Editing a minibinder against a winged helix-turn-helix regulator

The target is a winged helix-turn-helix transcriptional regulator from Actinomycetes.

Target sequence: MPPVDIAAGPVHVRKAALFRALGSPLRIRVLELLADGEGMTVAQLLAATATEPSTLSSNLAVLRGVGVVVARRSGSSVSYRLTNPSVAGFLRAAREFLLSTLDEDQLLRSDLESELGRSRPADAEVRE

Starting binder sequence: HESPPLTDAEIDEIADKFKEAQENYAKELNNGEEPTDAQKALIEQNTEDLEFFILIHQEANGRAPSEEEIADEALERFEAGTEEFKALQ

In silico complex, binder last:
Amino acid sequence: MPPVDIAAGPVHVRKAALFRALGSPLRIRVLELLADGEGMTVAQLLAATATEPSTLSSNLAVLRGVGVVVARRSGSSVSYRLTNPSVAGFLRAAREFLLSTLDEDQLLRSDLESELGRSRPADAEVRE
Amino acid sequence: HESPPLTDAEIDEIADKFKEAQENYAKELNNGEEPTDAQKALIEQNTEDLEFFILIHQEANGRAPSEEEIADEALERFEAGTEEFKALQ
Repeated sequence: MPPVDIAAGPVHVRKAALFRALGSPLRIRVLELLADGEGMTVAQLLAATATEPSTLSSNLAVLRGVGVVVARRSGSSVSYRLTNPSVAGFLRAAREFLLSTLDEDQLLRSDLESELGRSRPADAEVRE
Repeated sequence: HESPPLTDAEIDEIADKFKEAQENYAKELNNGEEPTDAQKALIEQNTEDLEFFILIHQEANGRAPSEEEIADEALERFEAGTEEFKALQ
């Protein structure tokens, strides 16, 4: 029976800390990039996020602090990967929730993608 | 380019000094007693975060951060963790 000590406290408190760490578009983007499960070097992350090194460093530290990523140092190179597949599961569930919300508003929003793909100008049916 | 990247040994030396400074502070908070296990974990986390800052900076810029940049980063991480550090005494 493992003790509930250092990172412990009630589960809802630990969940809150986790969600605070996820509450950044940059941190979400980093997790999405890492969701392939193979990891990425810092150079790859800098290129993919187009952020400043100090900004990326601070945000990676936040993610590492709540245990959603792990770092591996290999000489002068550092790479990051998701701690386990459940992290990608969080992202997928959130995406599915957001998509279901958009589906409920589809008369107001879903046609934007249709208009972009079909006609280039908005309201193609009116202008045809 | 300008200053060469720090070697692993140089980074380890910087990390050891930062670790010692944090340990000394924890002892002061603890009235001379050793850091608690929770404080030790925080010290390790802060120290690793400084090491990753240096490595990330070098990977991005191809050169070492200045001594001032390293010191500023160490101080910032220490200050950001101060309340947690005291709570763990």

All the structures and outcomes that follow are a model's predictions, and none has been checked by experiment.

What happens if the starting design, our first reference, receives Glu48→Leu/Glu51→Asn/Glu59→Phe? All three positions lie on the binder's second helix. Glu48 forms a salt bridge with target Arg64, Glu51 has no steady partner, and Glu59 rests against target Val42 while hydrogen bonding to the backbone of target Ala43.

The variant ranks far worse, and the model cannot place it reliably. Losing the salt bridge and the hydrogen bond may be responsible, though the edits cannot be judged separately.

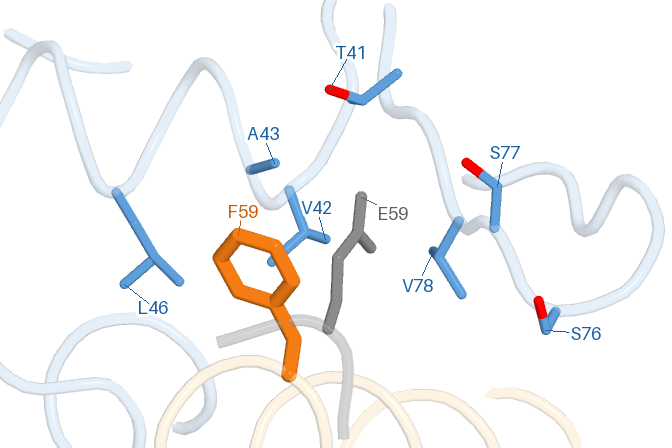
Binder Glu59→Phe near target Val42, Ala43 and Val78, with the old side chain in gray, the new one in orange and target residues in blue. In every panel, a dashed line is a polar contact in that particular model; only those that persist from model to model count as bonds in the text.

How about Asp72→Thr, on the binder's third helix, where the aspartate makes no lasting contact with the target?

Predicted binding is essentially unchanged, and the reference stays. Threonine finds no partner either, which probably explains why removing this charge matters so little.

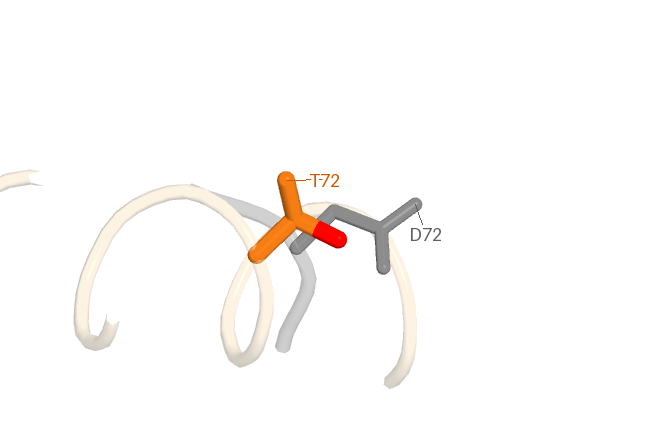
Binder Asp72→Thr, with no target residue near enough to show.

Binder Phe52, on the second helix, lies against target Arg64, Ala71 and Val78. What does adding a hydroxyl through Phe52→Tyr do?

The modelled interaction gets stronger, and this design becomes the reference. Tyrosine meets the same residues, but the binder shifts and its Glu48 loses the salt bridge to target Arg64. The ring preserves the packing, and a hydroxyl may suit the polar edge of this patch, although no new contact accounts for the gain.

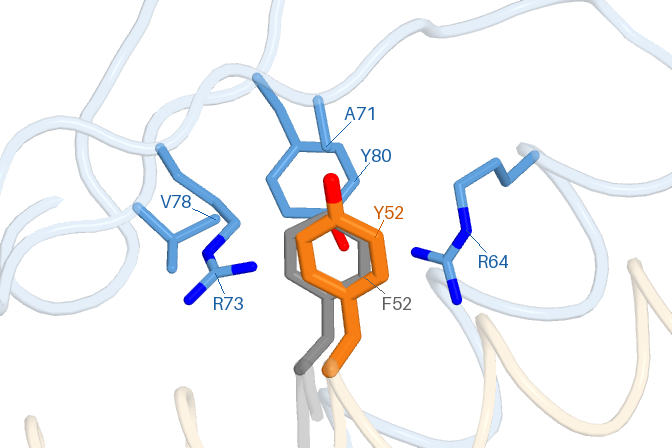
Binder Phe52→Tyr among target Arg64, Ala71, Val78 and Tyr80.

Next door, binder Phe53 only grazes target Ser57. What follows from Phe53→Thr?

Predicted binding is reduced, so phenylalanine stays. Threonine still brushes the serine, while the binder shifts and its Glu48 regains the salt bridge to target Arg64. These contacts do not explain the loss; perhaps the ring supports the binder's own fold, or the branched threonine suits a helix less well.

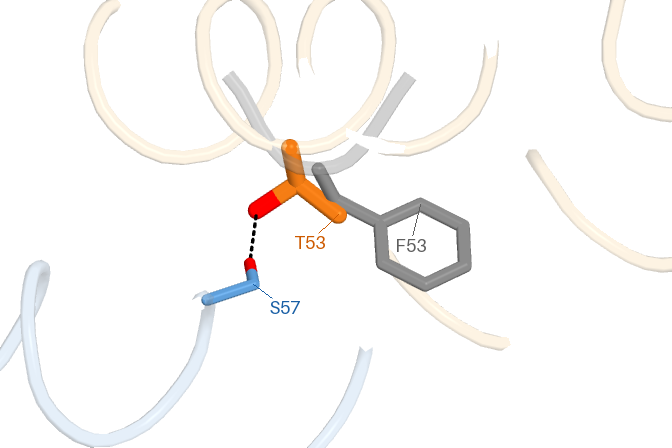
Binder Phe53→Thr beside target Ser57.

In the current reference, binder Glu48 makes only glancing contact with target Arg64. How does Glu48→Leu fare on its own?

By the model, this variant is far less likely to bind, and no dependable placement emerges. So faint a contact hardly explains so large an effect. One possibility is that a purely hydrophobic side chain is poorly suited to the charged surroundings of the arginine.

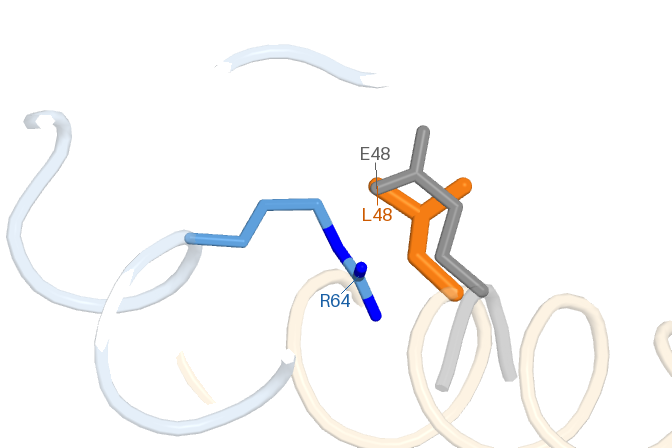
Binder Glu48→Leu beside target Arg64.

Suppose the binder takes Tyr52→Lys, exchanging the ring that covers target Arg64, Ala71 and Val78 for a flexible, positive side chain. What would you expect?

The design ranks worse and is set aside. The binder adopts a different orientation, in which Lys52 has no steady hold on the target. The likely costs are the lost ring packing and a positive charge introduced near target Arg64.

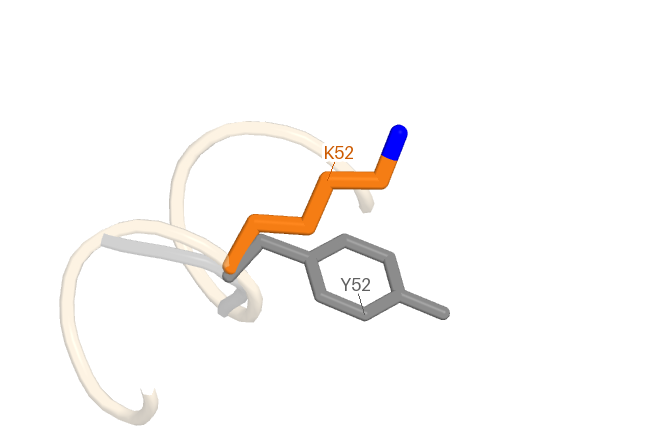
Binder Tyr52→Lys, with the earlier binder overlaid on the variant and no target residue near enough to show.

What about Tyr52→Trp/Ile56→Met/Glu59→Pro, all along the binder's second helix? Tyr52 sits on target Arg64, Ala71 and Val78, and Ile56 on target Val42 and Ser57. Glu59 now touches target Val42 and Ser77 and hydrogen bonds to the target backbone at Ala43 and Val78.

The combination is predicted to destabilize the complex severely, leaving no trustworthy bound arrangement. Proline tends to disrupt helices, tryptophan may be too large, and methionine is more flexible than isoleucine. Any of these could contribute.

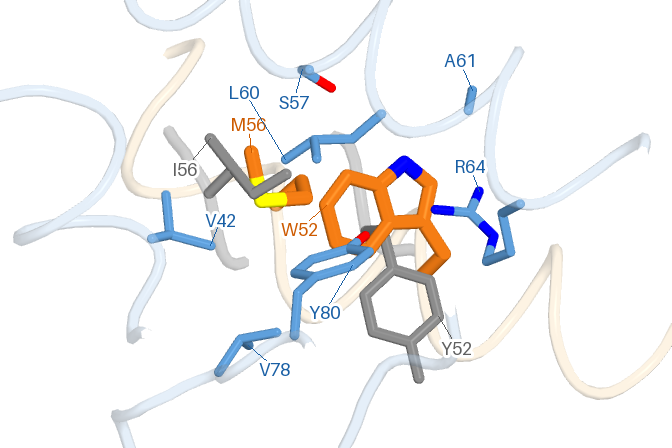
Binder Tyr52→Trp/Ile56→Met near target Val42, Ser57, Arg64 and Val78.

Now consider Tyr52→Val, which offers target Arg64, Ala71 and Val78 a small hydrophobic side chain in place of the binder's ring. How does the model respond?

Predicted binding falls sharply, and the binder's position becomes uncertain. Hydrophobicity alone seems insufficient here. Valine probably cannot span the surface that phenylalanine and tyrosine both cover.

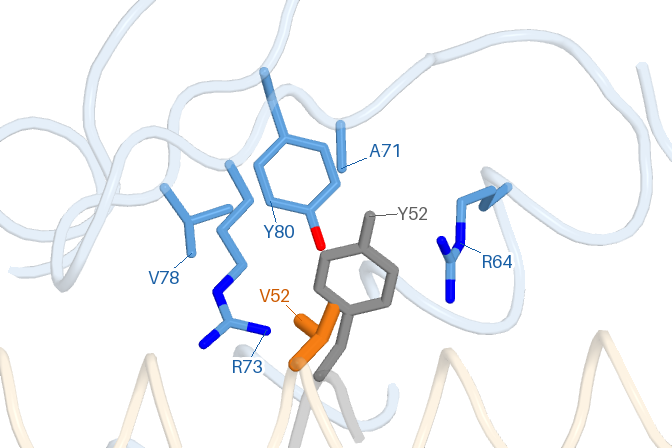
Binder Tyr52→Val among target Arg64, Ala71, Arg73 and Val78.

Binder Leu55 leans on target Arg73 and Val78, Glu59 holds the target backbone at Ala43 and Val78, and Arg77, on the binder's third helix, skims target Ser58 and Ala61. Where does Leu55→Tyr/Glu59→Gln/Arg77→Gln rank?

It ranks worse than the reference. Tyr55 keeps the packing and adds a hydrogen bond to target Arg73. Gln59 still touches target Val42 and Ser77 and bonds to Val78, but loses the bond to Ala43, while binder Gln77 has no steady contact. Elsewhere, binder Glu48 bridges to target Arg64 again and binder Ile56 reaches target Pro53. The losses may outweigh these additions, but no single edit can be blamed.

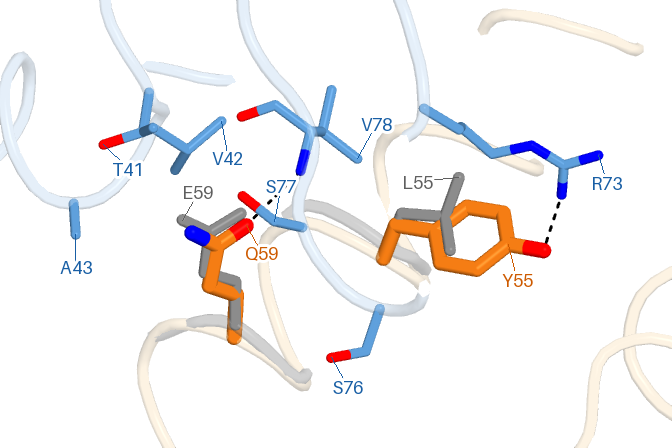
Binder Leu55→Tyr/Glu59→Gln near target Val42, Ala43, Arg73 and Val78.

And if the binder instead receives Phe53→Val/Leu55→Phe/Glu59→Asp? These edits replace the ring that grazes target Ser57, the leucine against target Arg73 and Val78, and the glutamate bonded to the target backbone.

The modelled interaction gets much weaker, with no convincing docked structure. Aspartate may be too short to make the glutamate's hydrogen bonds, and Phe55 may crowd its neighbors. The binder also loses Phe53, whose earlier replacement is unfavorable by itself.

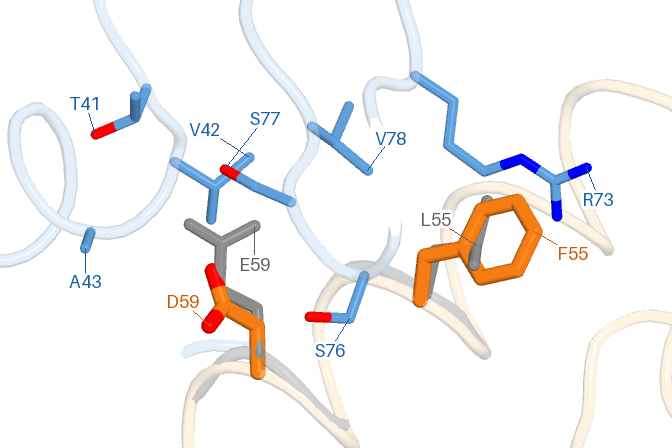
Binder Leu55→Phe/Glu59→Asp near target Val42, Ala43, Arg73 and Ser77.

Binder Ile56 nestles against target Val42 and Ser57. What comes of Ile56→Leu, which keeps the same atoms and moves the branch point?

The design ranks far worse, and the model no longer settles on a reliable complex. Since size and hydrophobicity barely change, the likely issue is shape: isoleucine's branch close to the backbone may fit this surface in a way leucine cannot.

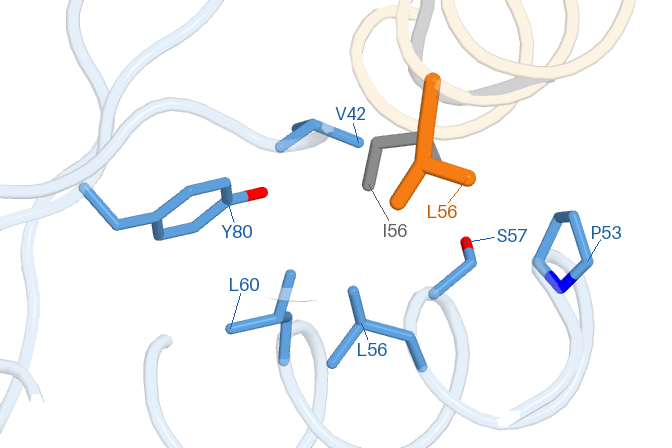
Binder Ile56→Leu among target Val42, Pro53, Ser57 and Leu60.

What does rearranging charges with Asp8→Glu/Gln45→Asp/Glu48→Lys do? Asp8, on the binder's first helix, forms a salt bridge with target Arg73. On its second helix, Gln45 lightly touches target Gly65, and Glu48 is just within reach of target Arg64.

These edits are predicted to stabilize the complex, and all three join Tyr52 in the reference. The binder shifts. Its Glu8 makes a backbone hydrogen bond with target Arg73 and rests on target Gly75. Asp45 gains a salt bridge and a backbone hydrogen bond with target Arg64, and Lys48 lies against that same arginine.

Unedited positions change too. Binder Asp12 and Glu51 form salt bridges with target Arg73, and binder Leu55 reaches target Ser76, while Glu59 loses its hydrogen bonds to the target backbone. Better pairing of acids with the two arginines plausibly drives the gain, but the credit belongs to the edits as a group.

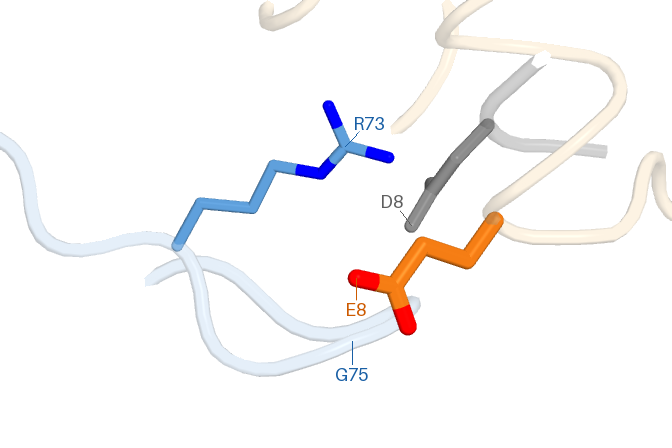
Binder Asp8→Glu beside target Arg73 and Gly75.

Binder Leu55 now contacts target Arg73, Ser76 and Val78. How would Leu55→Arg do in that setting?

Predicted binding is greatly reduced, and the binder cannot be positioned with any certainty. The edit probably sacrifices hydrophobic packing while placing a positive charge next to target Arg73.

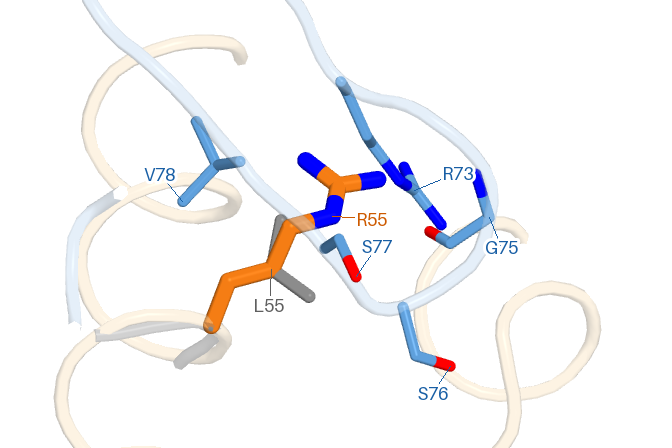
Binder Leu55→Arg, overlaid on the reference, near target Arg73, Ser76 and Val78.

Leu6 sits in a loop near the start of the binder, with no persistent target contact. What is the effect of Leu6→Val?

The two designs rank about the same, so leucine is kept. Valine just brushes target Ser76, apparently too lightly to matter.

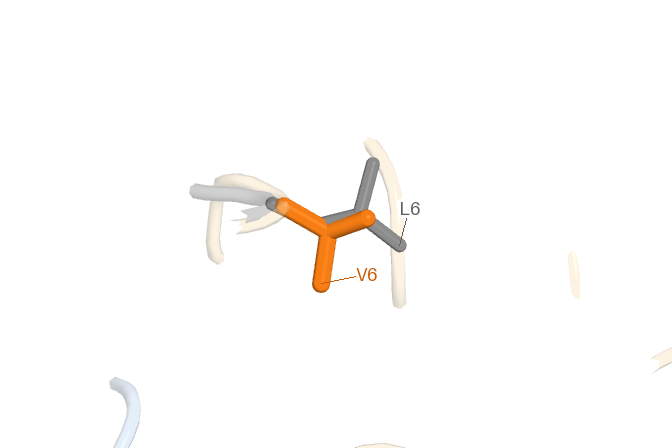
Binder Leu6→Val, with no target residue in range.

Back on the second helix, binder His57 makes only slight contact with target Pro53. What would you predict for His57→Met?

Predicted binding is improved, and Met57 enters the reference. Methionine settles against target Pro53 and Ser54, and its flexible, nonpolar chain probably fits the proline ring better than histidine does. The gain comes even though binder Ala60 loses contact with target Leu46 and binder Glu84 ends up near the similarly charged target Asp5.

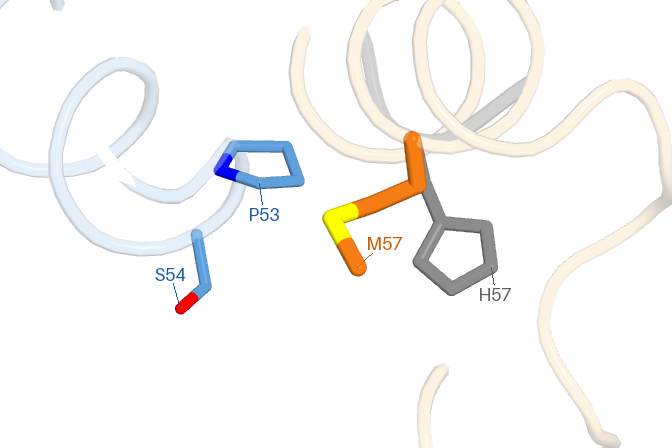
Binder His57→Met beside target Pro53 and Ser54.

How does the binder fare with Glu20→Lys/Glu23→Ile/Arg63→Lys? The glutamates belong to its first helix and the arginine to a loop, and none steadily engages the target.

This round leaves the modelled interaction about as strong as before, and the edits are not carried forward. The new residues also stay clear of the target. Binder Glu84 is no longer close to target Asp5, with no evident benefit.

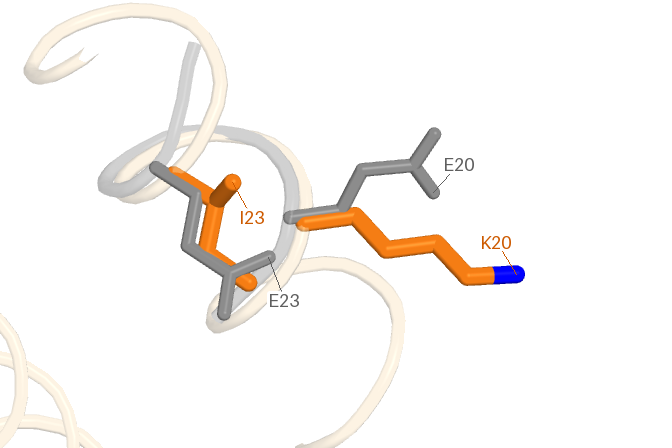
Binder Glu20→Lys/Glu23→Ile, with no target residue near enough to show.

What of Phe85→Leu, which removes a ring from the binder's third helix at a position without regular target contact?

The model finds binding about equally likely, and the reference holds. Leucine makes no steady contact either, suggesting that the interface does not depend on this ring. Binder Glu84 again parts from target Asp5.

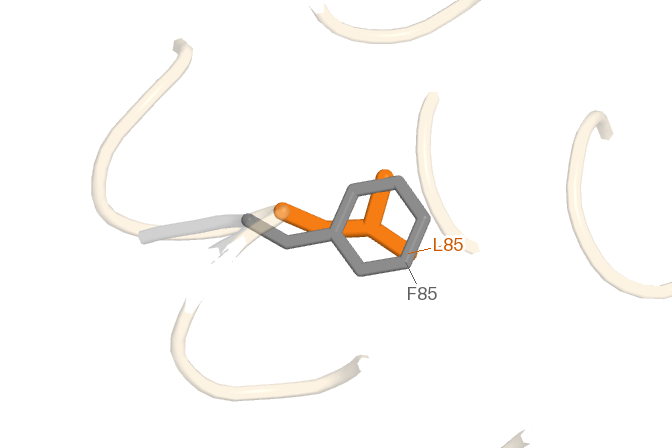
Binder Phe85→Leu, with no target residue in range.

Binder Glu8 engages target Arg73 and Gly75, Tyr52 covers target Arg64, Ala71 and Val78, and Met57 meets target Pro53 and Ser54. What results from Glu8→His/Tyr52→Asp/Met57→His?

The variant ranks far worse and has no reliable place on the target. It undoes the favorable methionine edit and removes the ring at position 52, both likely costs given earlier rounds. The contribution of His8 cannot be separated out.

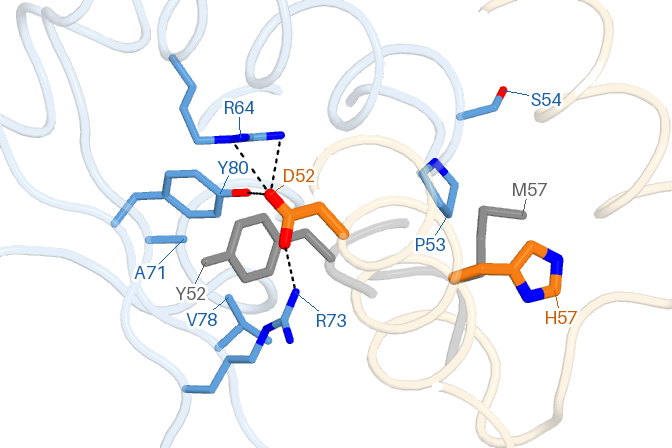
Binder Tyr52→Asp/Met57→His near target Pro53, Ser54, Arg64 and Val78.

At the very tip of the binder's opening loop, His1 has no steady partner on the target. What does His1→Pro do?

Predicted binding stays much the same, and the edit is not adopted. Proline also remains off the interface, which probably explains the indifference. Once more, binder Glu84 moves away from target Asp5 without a clear gain.

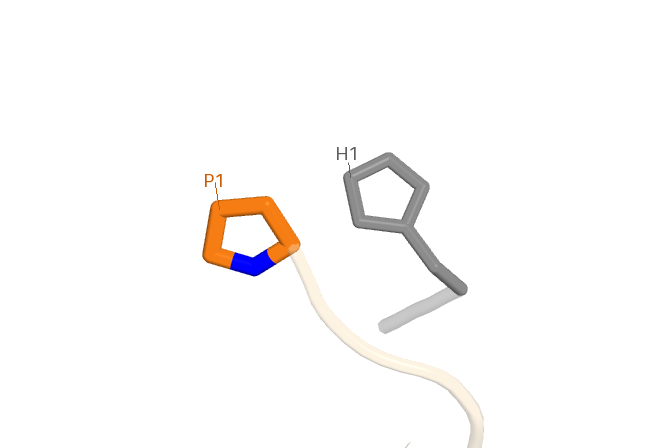
Binder His1→Pro, with the earlier binder overlaid on the variant and no target residue in range.

The best design overall therefore carries Asp8→Glu/Gln45→Asp/Glu48→Lys/Phe52→Tyr/His57→Met. It ranks far better than the starting design, and its interface is predicted with confidence.

Final binder sequence: HESPPLTEAEIDEIADKFKEAQENYAKELNNGEEPTDAQKALIEDNTKDLEYFILIMQEANGRAPSEEEIADEALERFEAGTEEFKALQ

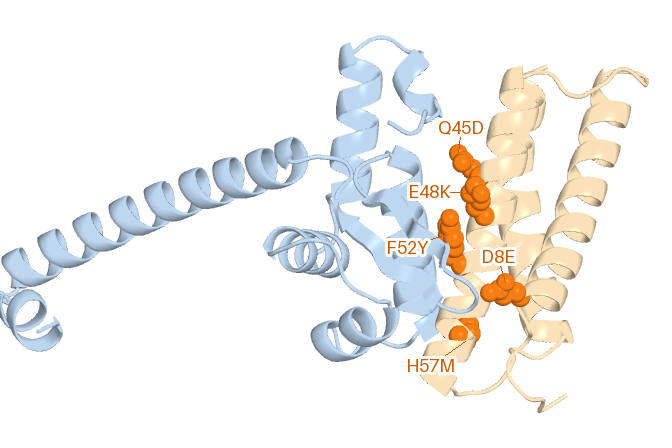
The whole final complex, with the target in pale blue, the binder in pale orange and the side chains that differ from the start as orange spheres.

So what does this target want from a binder? The predictions favor a helix with a closely fitted, largely hydrophobic face. Binder position 52 does best with an aromatic ring over target Arg64, Ala71 and Val78, with tyrosine ahead of phenylalanine. Leucine at 55 suits target Arg73, Ser76 and Val78, isoleucine at 56 fits target Val42, Pro53 and Ser57, and methionine at 57 covers target Pro53 and Ser54. Binder Glu59, against target Val42 and Ala43, and binder Ala60, against target Pro53, complete that face.

Around it, the predictions favor acidic partners for the target's arginines: binder Asp45 and Asp49 for Arg64, and binder Asp12 and Glu51 for Arg73, with Glu8 adding a backbone hydrogen bond. Binder position 48 accommodates a long, charged side chain, glutamate in the starting design and lysine in the best one.

The model disfavors lysine or valine at binder position 52, arginine at 55, threonine at 53, and leucine at either 48 or 56. Every design that replaces Glu59 also ranks worse, though always with other edits present. The edits tried away from the interface leave predicted binding about where it is.